# Mutating a minibinder against a bacterial CENP-V/GFA protein

The target was a bacterial CENP-V/GFA domain-containing protein.

Target sequence: MEGKCLCGAITVQTPDKTSLDACHCGMCRRWGGGPALGISCGTDVELAGIEKLKVYQSSDWAERAFCGECGSHIYYKLLPTQEYFLPAGLFPDSINFEFTEQIFIDMKPSYYEFANQTVNLTEAEILAKFANLL

Starting minibinder: GDVDLSYLRHFHPEFQRAVMKFYEIIRSGKAISDKEYNSTMKAIEKALRSSESTPSIREFLRRMRKRLKELRAAQ

Computed backbone of the complex, before any changes:
């Protein structure tokens, strides 16, 4: 599937994906101005117009990227796995994403609510998904 | 093991660092060197001191610290 930034200078090609998640954590809301509505695109992500791309390495294990012309957020990349996570808004509205999950629901501020019927996970429930490490 | 680390992206950077260091130890299956042990323990302690760590994050980090000590002692 193909997406683009607001000005069109950056385009992305990804595998076809159907699932959309919302993240309500403080970092997502600070970076994007609201809950992050994101698509897990895996490793097979191709970018064009990368001369306009600005990259912020937010940790040793993560980078965030945005268009240097229009400021559109392009991806979050988990460096050890090379997995990309893209804003759903980069893609055409004709792609009918299914809104399936809201995470960090216990960190959601009171001033908004999604009407969608979703699986809602707290921080503790997300941490429980890492239990196999221990 | 085969842990889905995609959710890790939503946690503060010091937590990400601690979890990833611990994961590499578990994934490798090799004996833990003094350097790896000390580096990973320092990352855990730094994450524990972070003002961004919630009670749930702190509890997870304490369990991870305990597990690291157990793995080191078992080799």

All the complexes described here were modeled, and the binding outcomes drawn from them are predictions, not measurements.

## Valine for Pro13, isoleucine for Arg67

The first mutant had valine in place of the binder's Pro13, which lay against target Ser59 from helix 2, and isoleucine in place of Arg67, which hydrogen-bonded to the backbone of target Leu134 from helix 4. Incorporating them was predicted to reduce affinity, so the starting design remained the reference. Val13 only grazed the target, Ile67 could not make the hydrogen bond, and the binder's Arg17 lost its salt bridge to target Asp60. The lost polar contacts may explain the decline.

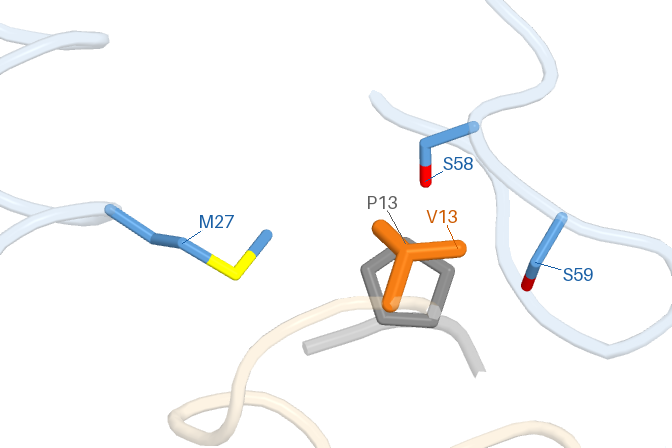
Valine in place of Pro13 near target Met27, Ser58 and Ser59, with the old side chain gray, the new one orange and target residues blue. Dashes in these pictures mark polar contacts in a single prediction; only those that persist from model to model count as bonds in the text.

## Methionine for Leu5 and His12

Methionine went in place of both Leu5, which brushed target Leu78 and Phe130 from helix 1, and His12, a loop residue just reaching target Met27. Computed against the reference, the outcome was flat for binding, and neither was kept. Met5 settled against Phe130, apparently to little benefit, while Met12 stayed peripheral.

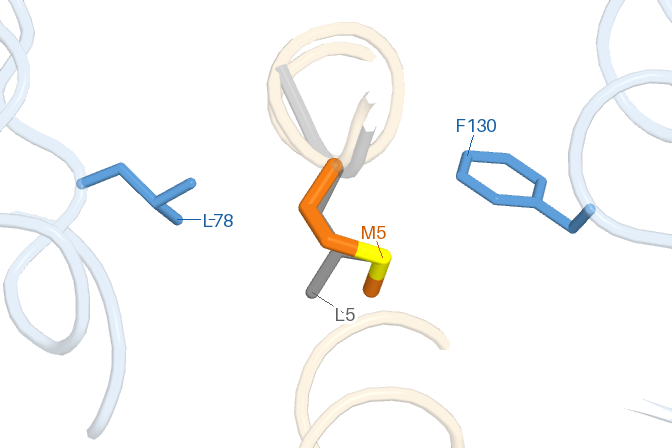
Methionine in place of Leu5, with target Leu78 and Phe130.

## Phenylalanine for Ser6, methionine for Phe22, asparagine for Ser56

This mutant carried phenylalanine in place of Ser6, which touched target Phe85; methionine in place of Phe22, which met target Leu133 and Leu134; and asparagine in place of Ser56, beside target Ala124. It was classed as affinity-enhancing in the prediction and became the reference. Phe6 spread across target Leu78, Glu83, Tyr84 and Phe85, Met22 kept only a light touch on Leu133, and Asn56 hydrogen-bonded to target Glu123. The added packing or the new bond could each have helped.

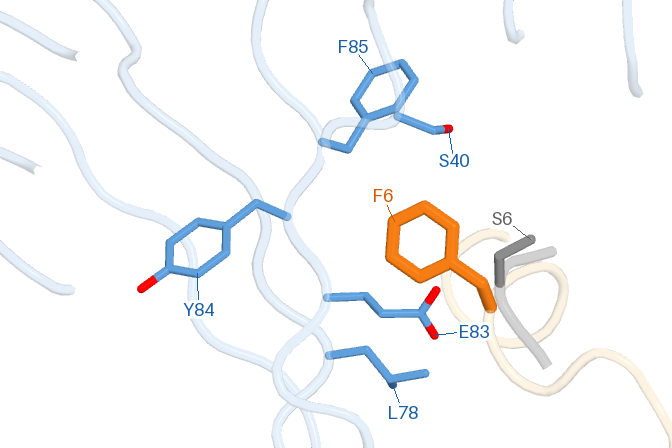
Phenylalanine in place of Ser6, with target Ser40, Leu78, Glu83, Tyr84 and Phe85.

## Serine for Phe6, methionine for Ile57

Serine returned in place of Phe6, which covered the patch around target Phe85, alongside methionine in place of Ile57, which leaned on target Glu123 from helix 4. The modeled interface became neither stronger nor weaker, and the reference stood. Ser6 touched only Phe85, and Met57 skimmed Glu123 and target Leu127. The ring thus looked dispensable, perhaps because its removal also relieved a close approach between the binder's Asp4 and the like-charged target Glu83.

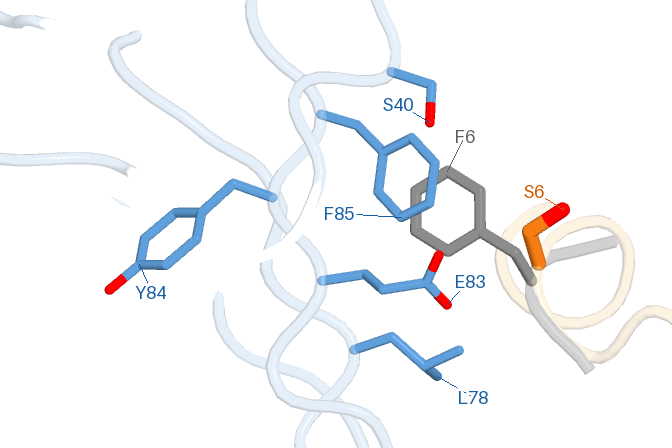
Serine in place of Phe6, with target Leu78, Glu83, Tyr84 and Phe85.

## Arginine for Pro13, serine for Asn56

Next came arginine in place of Pro13, beside target Ser59, and serine in place of Asn56, the hydrogen-bond partner of target Glu123. The pair was predicted to lower affinity and was dropped. Arg13 still touched Ser59, but the shorter Ser56 lost the bond. That loss may have mattered, as may removing a proline suited to the start of a helix.

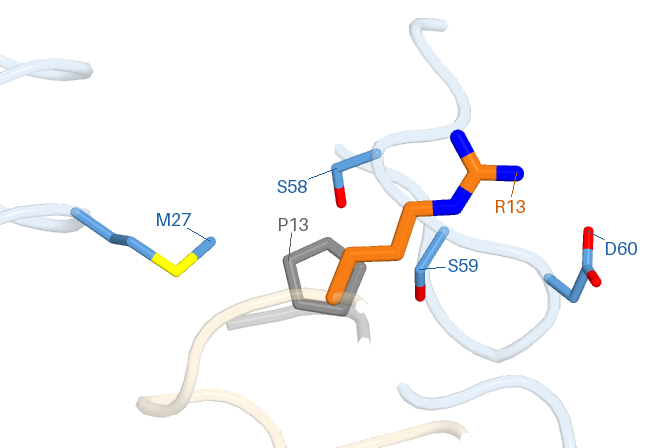
Arginine in place of Pro13, with target Met27, Ser58, Ser59 and Asp60.

## Tyrosine for Phe11, leucine for Phe60

This mutant had tyrosine in place of Phe11, a loop residue nestled among target Phe104, Ile126 and Leu127, and leucine in place of Phe60, which faced target Leu127, Phe130 and Leu134 from helix 4. The computed outcome was strongly negative for binding, leaving the reference unchanged. Tyr11 kept its neighbors and added Phe130, while Leu60 traded Phe130 for target Ala131. A hydroxyl in nonpolar surroundings and the loss of a broad ring were both plausible costs.

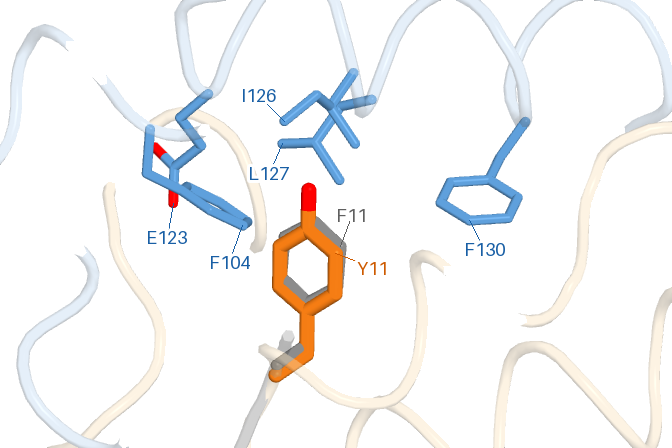
Tyrosine in place of Phe11, with target Phe104, Glu123, Ile126, Leu127 and Phe130.

## Isoleucine for Phe6 and Phe60, tryptophan for Met64

Isoleucine went in place of both Phe6, on the target's Phe85 patch, and Phe60, on its C-terminal helix, with tryptophan in place of Met64, which touched target Leu133 and Leu134. The prediction classed this mutant as sharply affinity-reducing, and it was discarded. Ile6 still reached Phe85 and Trp64 added target Phe130, but Ile60 retained only a glancing contact with target Leu127. Bulk at position 64 apparently could not replace the ring at 60, though the mutations were not separated.

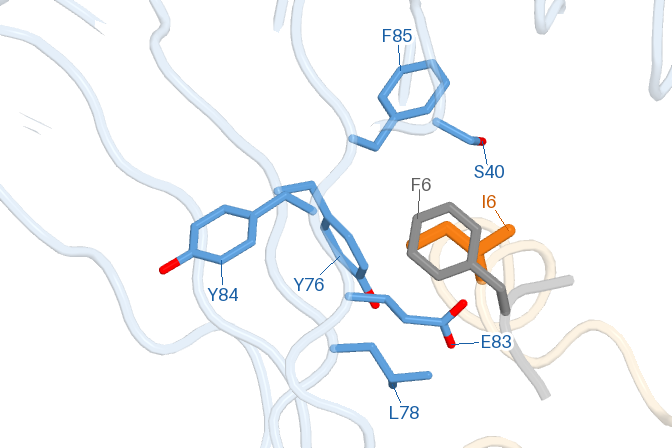
Isoleucine in place of Phe6, with target Ser40, Tyr76, Leu78, Glu83, Tyr84 and Phe85.

## Leucine for Phe6, tyrosine for Phe11

Leucine in place of Phe6, over target Leu78 and Phe85, was paired with tyrosine in place of Phe11, against target Phe104, Ile126 and Leu127. The interface was predicted to weaken, so the reference held. Leu6 shifted toward target Ser40 and Tyr76, while Tyr11 kept the same partners. Since position 6 had tolerated even serine, suspicion fell on the tyrosine hydroxyl, which is costly to bury without a hydrogen bond.

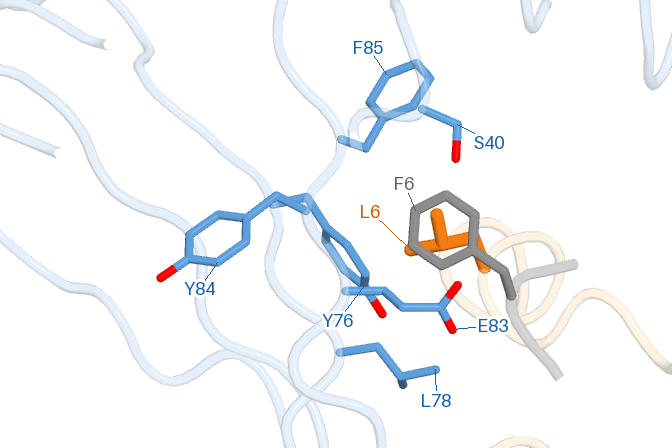
Leucine in place of Phe6, with target Ser40, Tyr76, Leu78, Glu83, Tyr84 and Phe85.

## Tyrosine for Phe11, glycine for Gln16

Tyrosine in place of Phe11, in its hydrophobic site by target Phe104, now came with glycine in place of Gln16, which hydrogen-bonded to target Ser59 and Tyr76 from helix 2. Incorporating them was predicted to cut affinity greatly, and neither was retained. Tyr11 again added target Phe130, but Gly16 lost the bonds and scarcely reached target Trp61. Glycine also tends to destabilize helices, which may have compounded any penalty from tyrosine.

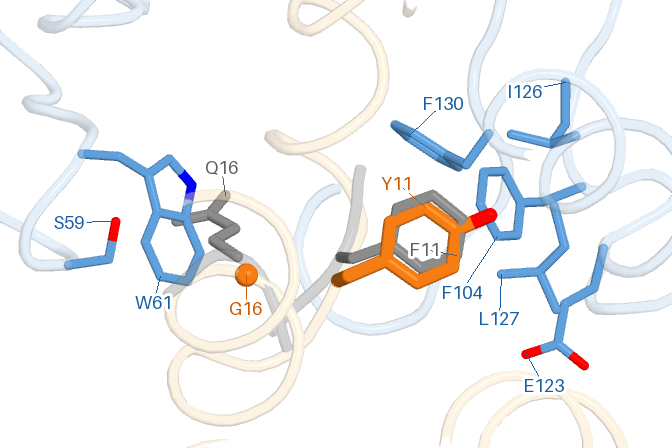
Tyrosine in place of Phe11 and glycine in place of Gln16, with target Ser59, Trp61, Tyr76's side of the interface omitted, Phe104 and Leu127 among the residues drawn.

## Serine for Phe6, asparagine for Tyr23

Serine in place of Phe6, on the target's Phe85 patch, was combined with asparagine in place of Tyr23, which touched target Leu133 from helix 2. The computed outcome was positive for binding, and this mutant became the reference. Ser6 kept Phe85, Asn23 kept Leu133, and the binder's Asp4 no longer crowded target Glu83. The binder's Leu5, Phe11 and Met22 also settled against target Leu78, Phe130 and Leu133, respectively. Ser6 had brought no gain alongside Met57, so Asn23 may have contributed, although its own contacts did not show how.

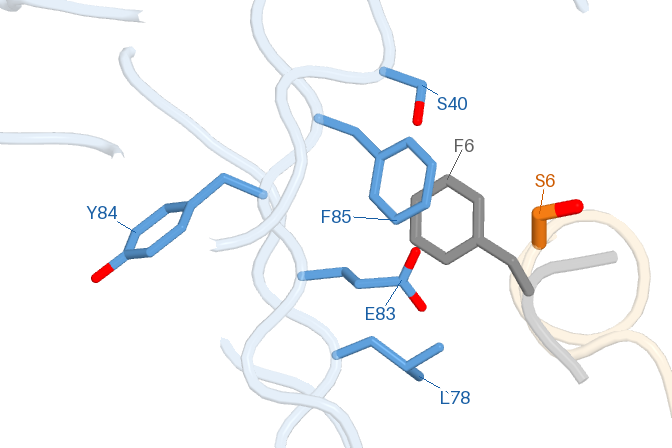
Serine in place of Phe6, with target Ser40, Leu78, Glu83, Tyr84 and Phe85.

## Leucine for Met22, valine for Ile57

This mutant had leucine in place of Met22, against target Leu133, and valine in place of Ile57, against target Glu123. Its predicted classification was affinity-neutral, and it was not adopted. Both new side chains touched the target more lightly, suggesting that these positions accepted other hydrophobic residues without needing a close fit.

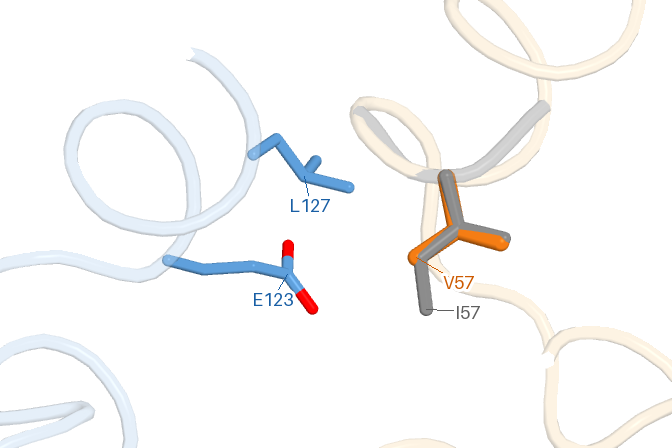
Valine in place of Ile57, with target Glu123 and Leu127.

## Histidine for Asp2, tyrosine for Gln16

Histidine went in place of Asp2, a loop residue with no consistent target contact, and tyrosine in place of Gln16, which by now only brushed target Ser59 and Tyr76. The modeled interface became stronger, and both passed into the reference. His2 just reached target Asn132, while Tyr16 lay against target Trp61, as now did the binder's Pro13. Aromatic packing on the tryptophan seemed the likelier benefit, though removing the charge at position 2 could have helped.

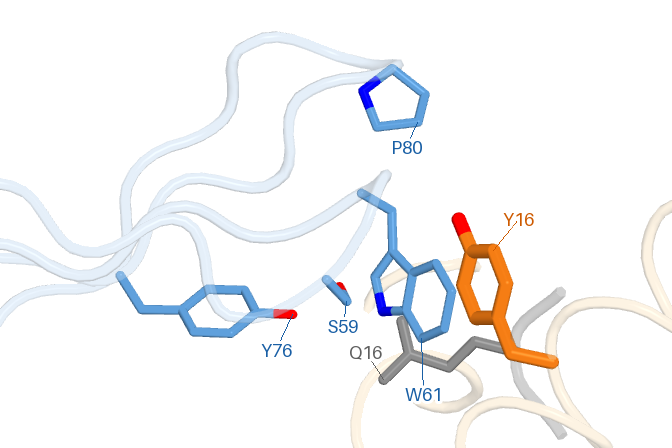
Tyrosine in place of Gln16, with target Ser59, Trp61, Tyr76 and Pro80.

## Alanine for Arg9, isoleucine for Phe15

Next were alanine in place of Arg9, which stretched from helix 1 over target Tyr76 and Phe85, and isoleucine in place of Phe15, which met target Leu127 from helix 2. They were predicted to reduce affinity markedly and were set aside. Ala9 made a backbone hydrogen bond to Tyr76 but lost Phe85, and Ile15 had no lasting target contact. Both replacements probably lacked the necessary reach.

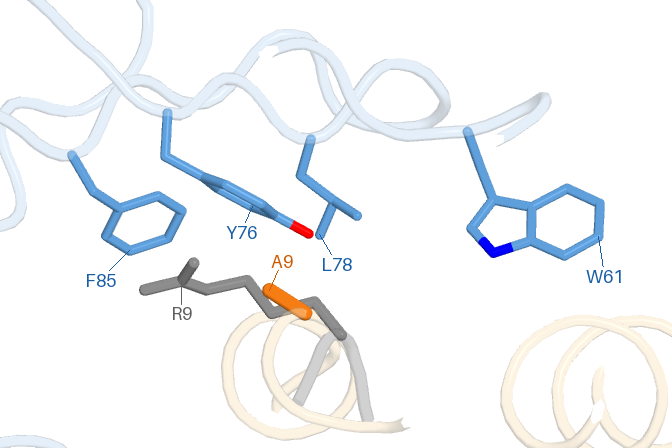
Alanine in place of Arg9, with target Trp61, Tyr76, Leu78 and Phe85.

## Isoleucine for Phe11 and Met64

Isoleucine went in place of both Phe11, surrounded by target Phe104, Ile126, Leu127 and Phe130, and Met64, beside target Leu133. The computed outcome was heavily negative for binding, and the reference stayed. Ile64 preserved its contact, whereas Ile11 kept only Phe104. Together with the tyrosine mutants, this suggested a site needing a full, entirely nonpolar ring.

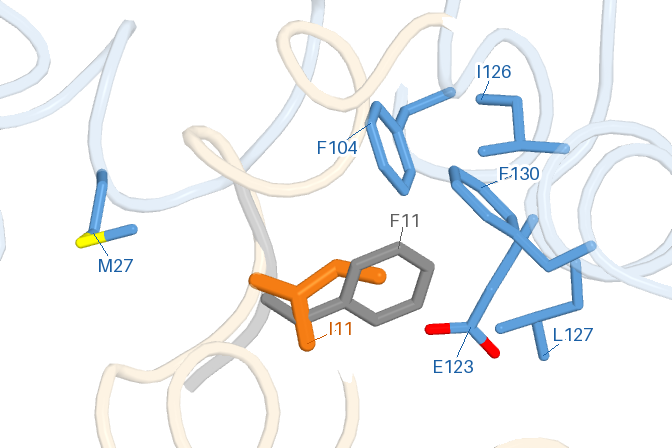
Isoleucine in place of Phe11, with target Met27, Phe104, Glu123, Ile126, Leu127 and Phe130.

## Lysine for Met22, aspartate for Ile57

This mutant had lysine in place of Met22, on target Leu133, and aspartate in place of Ile57, on target Glu123. It was predicted to be severely affinity-reducing and was not kept. The binder could not be placed reliably, so no new contacts could be read. Charge beside a leucine, repulsion from the glutamate or disturbed binder folding were all possible causes.

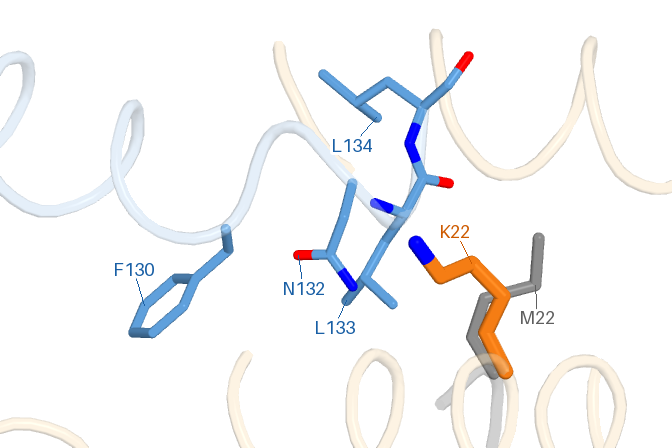
Lysine in place of Met22, superimposed on the reference's pose, with target Phe130, Asn132, Leu133 and Leu134.

## Phenylalanine for Leu8, threonine for Phe15, glutamate for Tyr16

Here phenylalanine in place of Leu8, against target Phe130, joined threonine in place of Phe15, against target Leu127, and glutamate in place of Tyr16, against target Trp61. The modeled interface became much weaker, and the reference was retained. Phe8 kept Phe130, but Thr15 lost steady contact, and Glu16 exchanged Trp61 for a hydrogen bond to target Ser59. That bond apparently could not offset the lost aromatic packing.

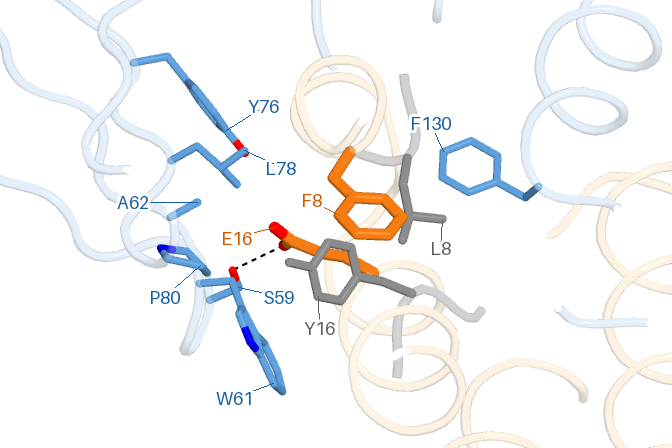
Glutamate in place of Tyr16 and phenylalanine in place of Leu8, with target Ser59, Trp61, Tyr76 and Phe130.

## The resulting design and the target's preferences

The best design carried His2, Tyr16, Met22, Asn23 and Asn56, with Ser6 restored. It had a confidently modeled interface and was predicted to bind far better than the start.

Final minibinder: GHVDLSYLRHFHPEFYRAVMKMNEIIRSGKAISDKEYNSTMKAIEKALRSSESTPNIREFLRRMRKRLKELRAAQ

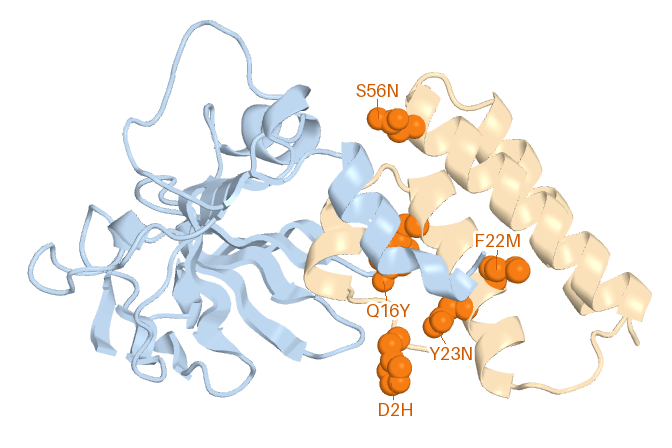
The whole final complex, with the target pale blue, the binder pale orange and side chains differing from the start as orange spheres.

The predictions favored phenylalanine at binder positions 11, 15 and 60, covering target Phe104 and the hydrophobic face formed by Ile126, Leu127, Phe130 and Leu134. Every mutant that replaced one of these rings fared worse, though always with other mutations present. Elsewhere they favored an aromatic residue at 16 beside Pro13 to meet target Trp61, the long Arg9 across target Tyr76 and Phe85, and Asn56 hydrogen-bonded to target Glu123. The binder's Tyr7, bonded to target Glu101, and His10, against target Phe104, persisted but were never varied.

Small residues sufficed at binder positions 6 and 23, while 22 and 57 accepted several hydrophobic side chains. The predictions argued against introducing charges at the latter pair, a hydroxyl on the ring at 11, glycine or glutamate at 16, and smaller side chains in place of the central phenylalanines.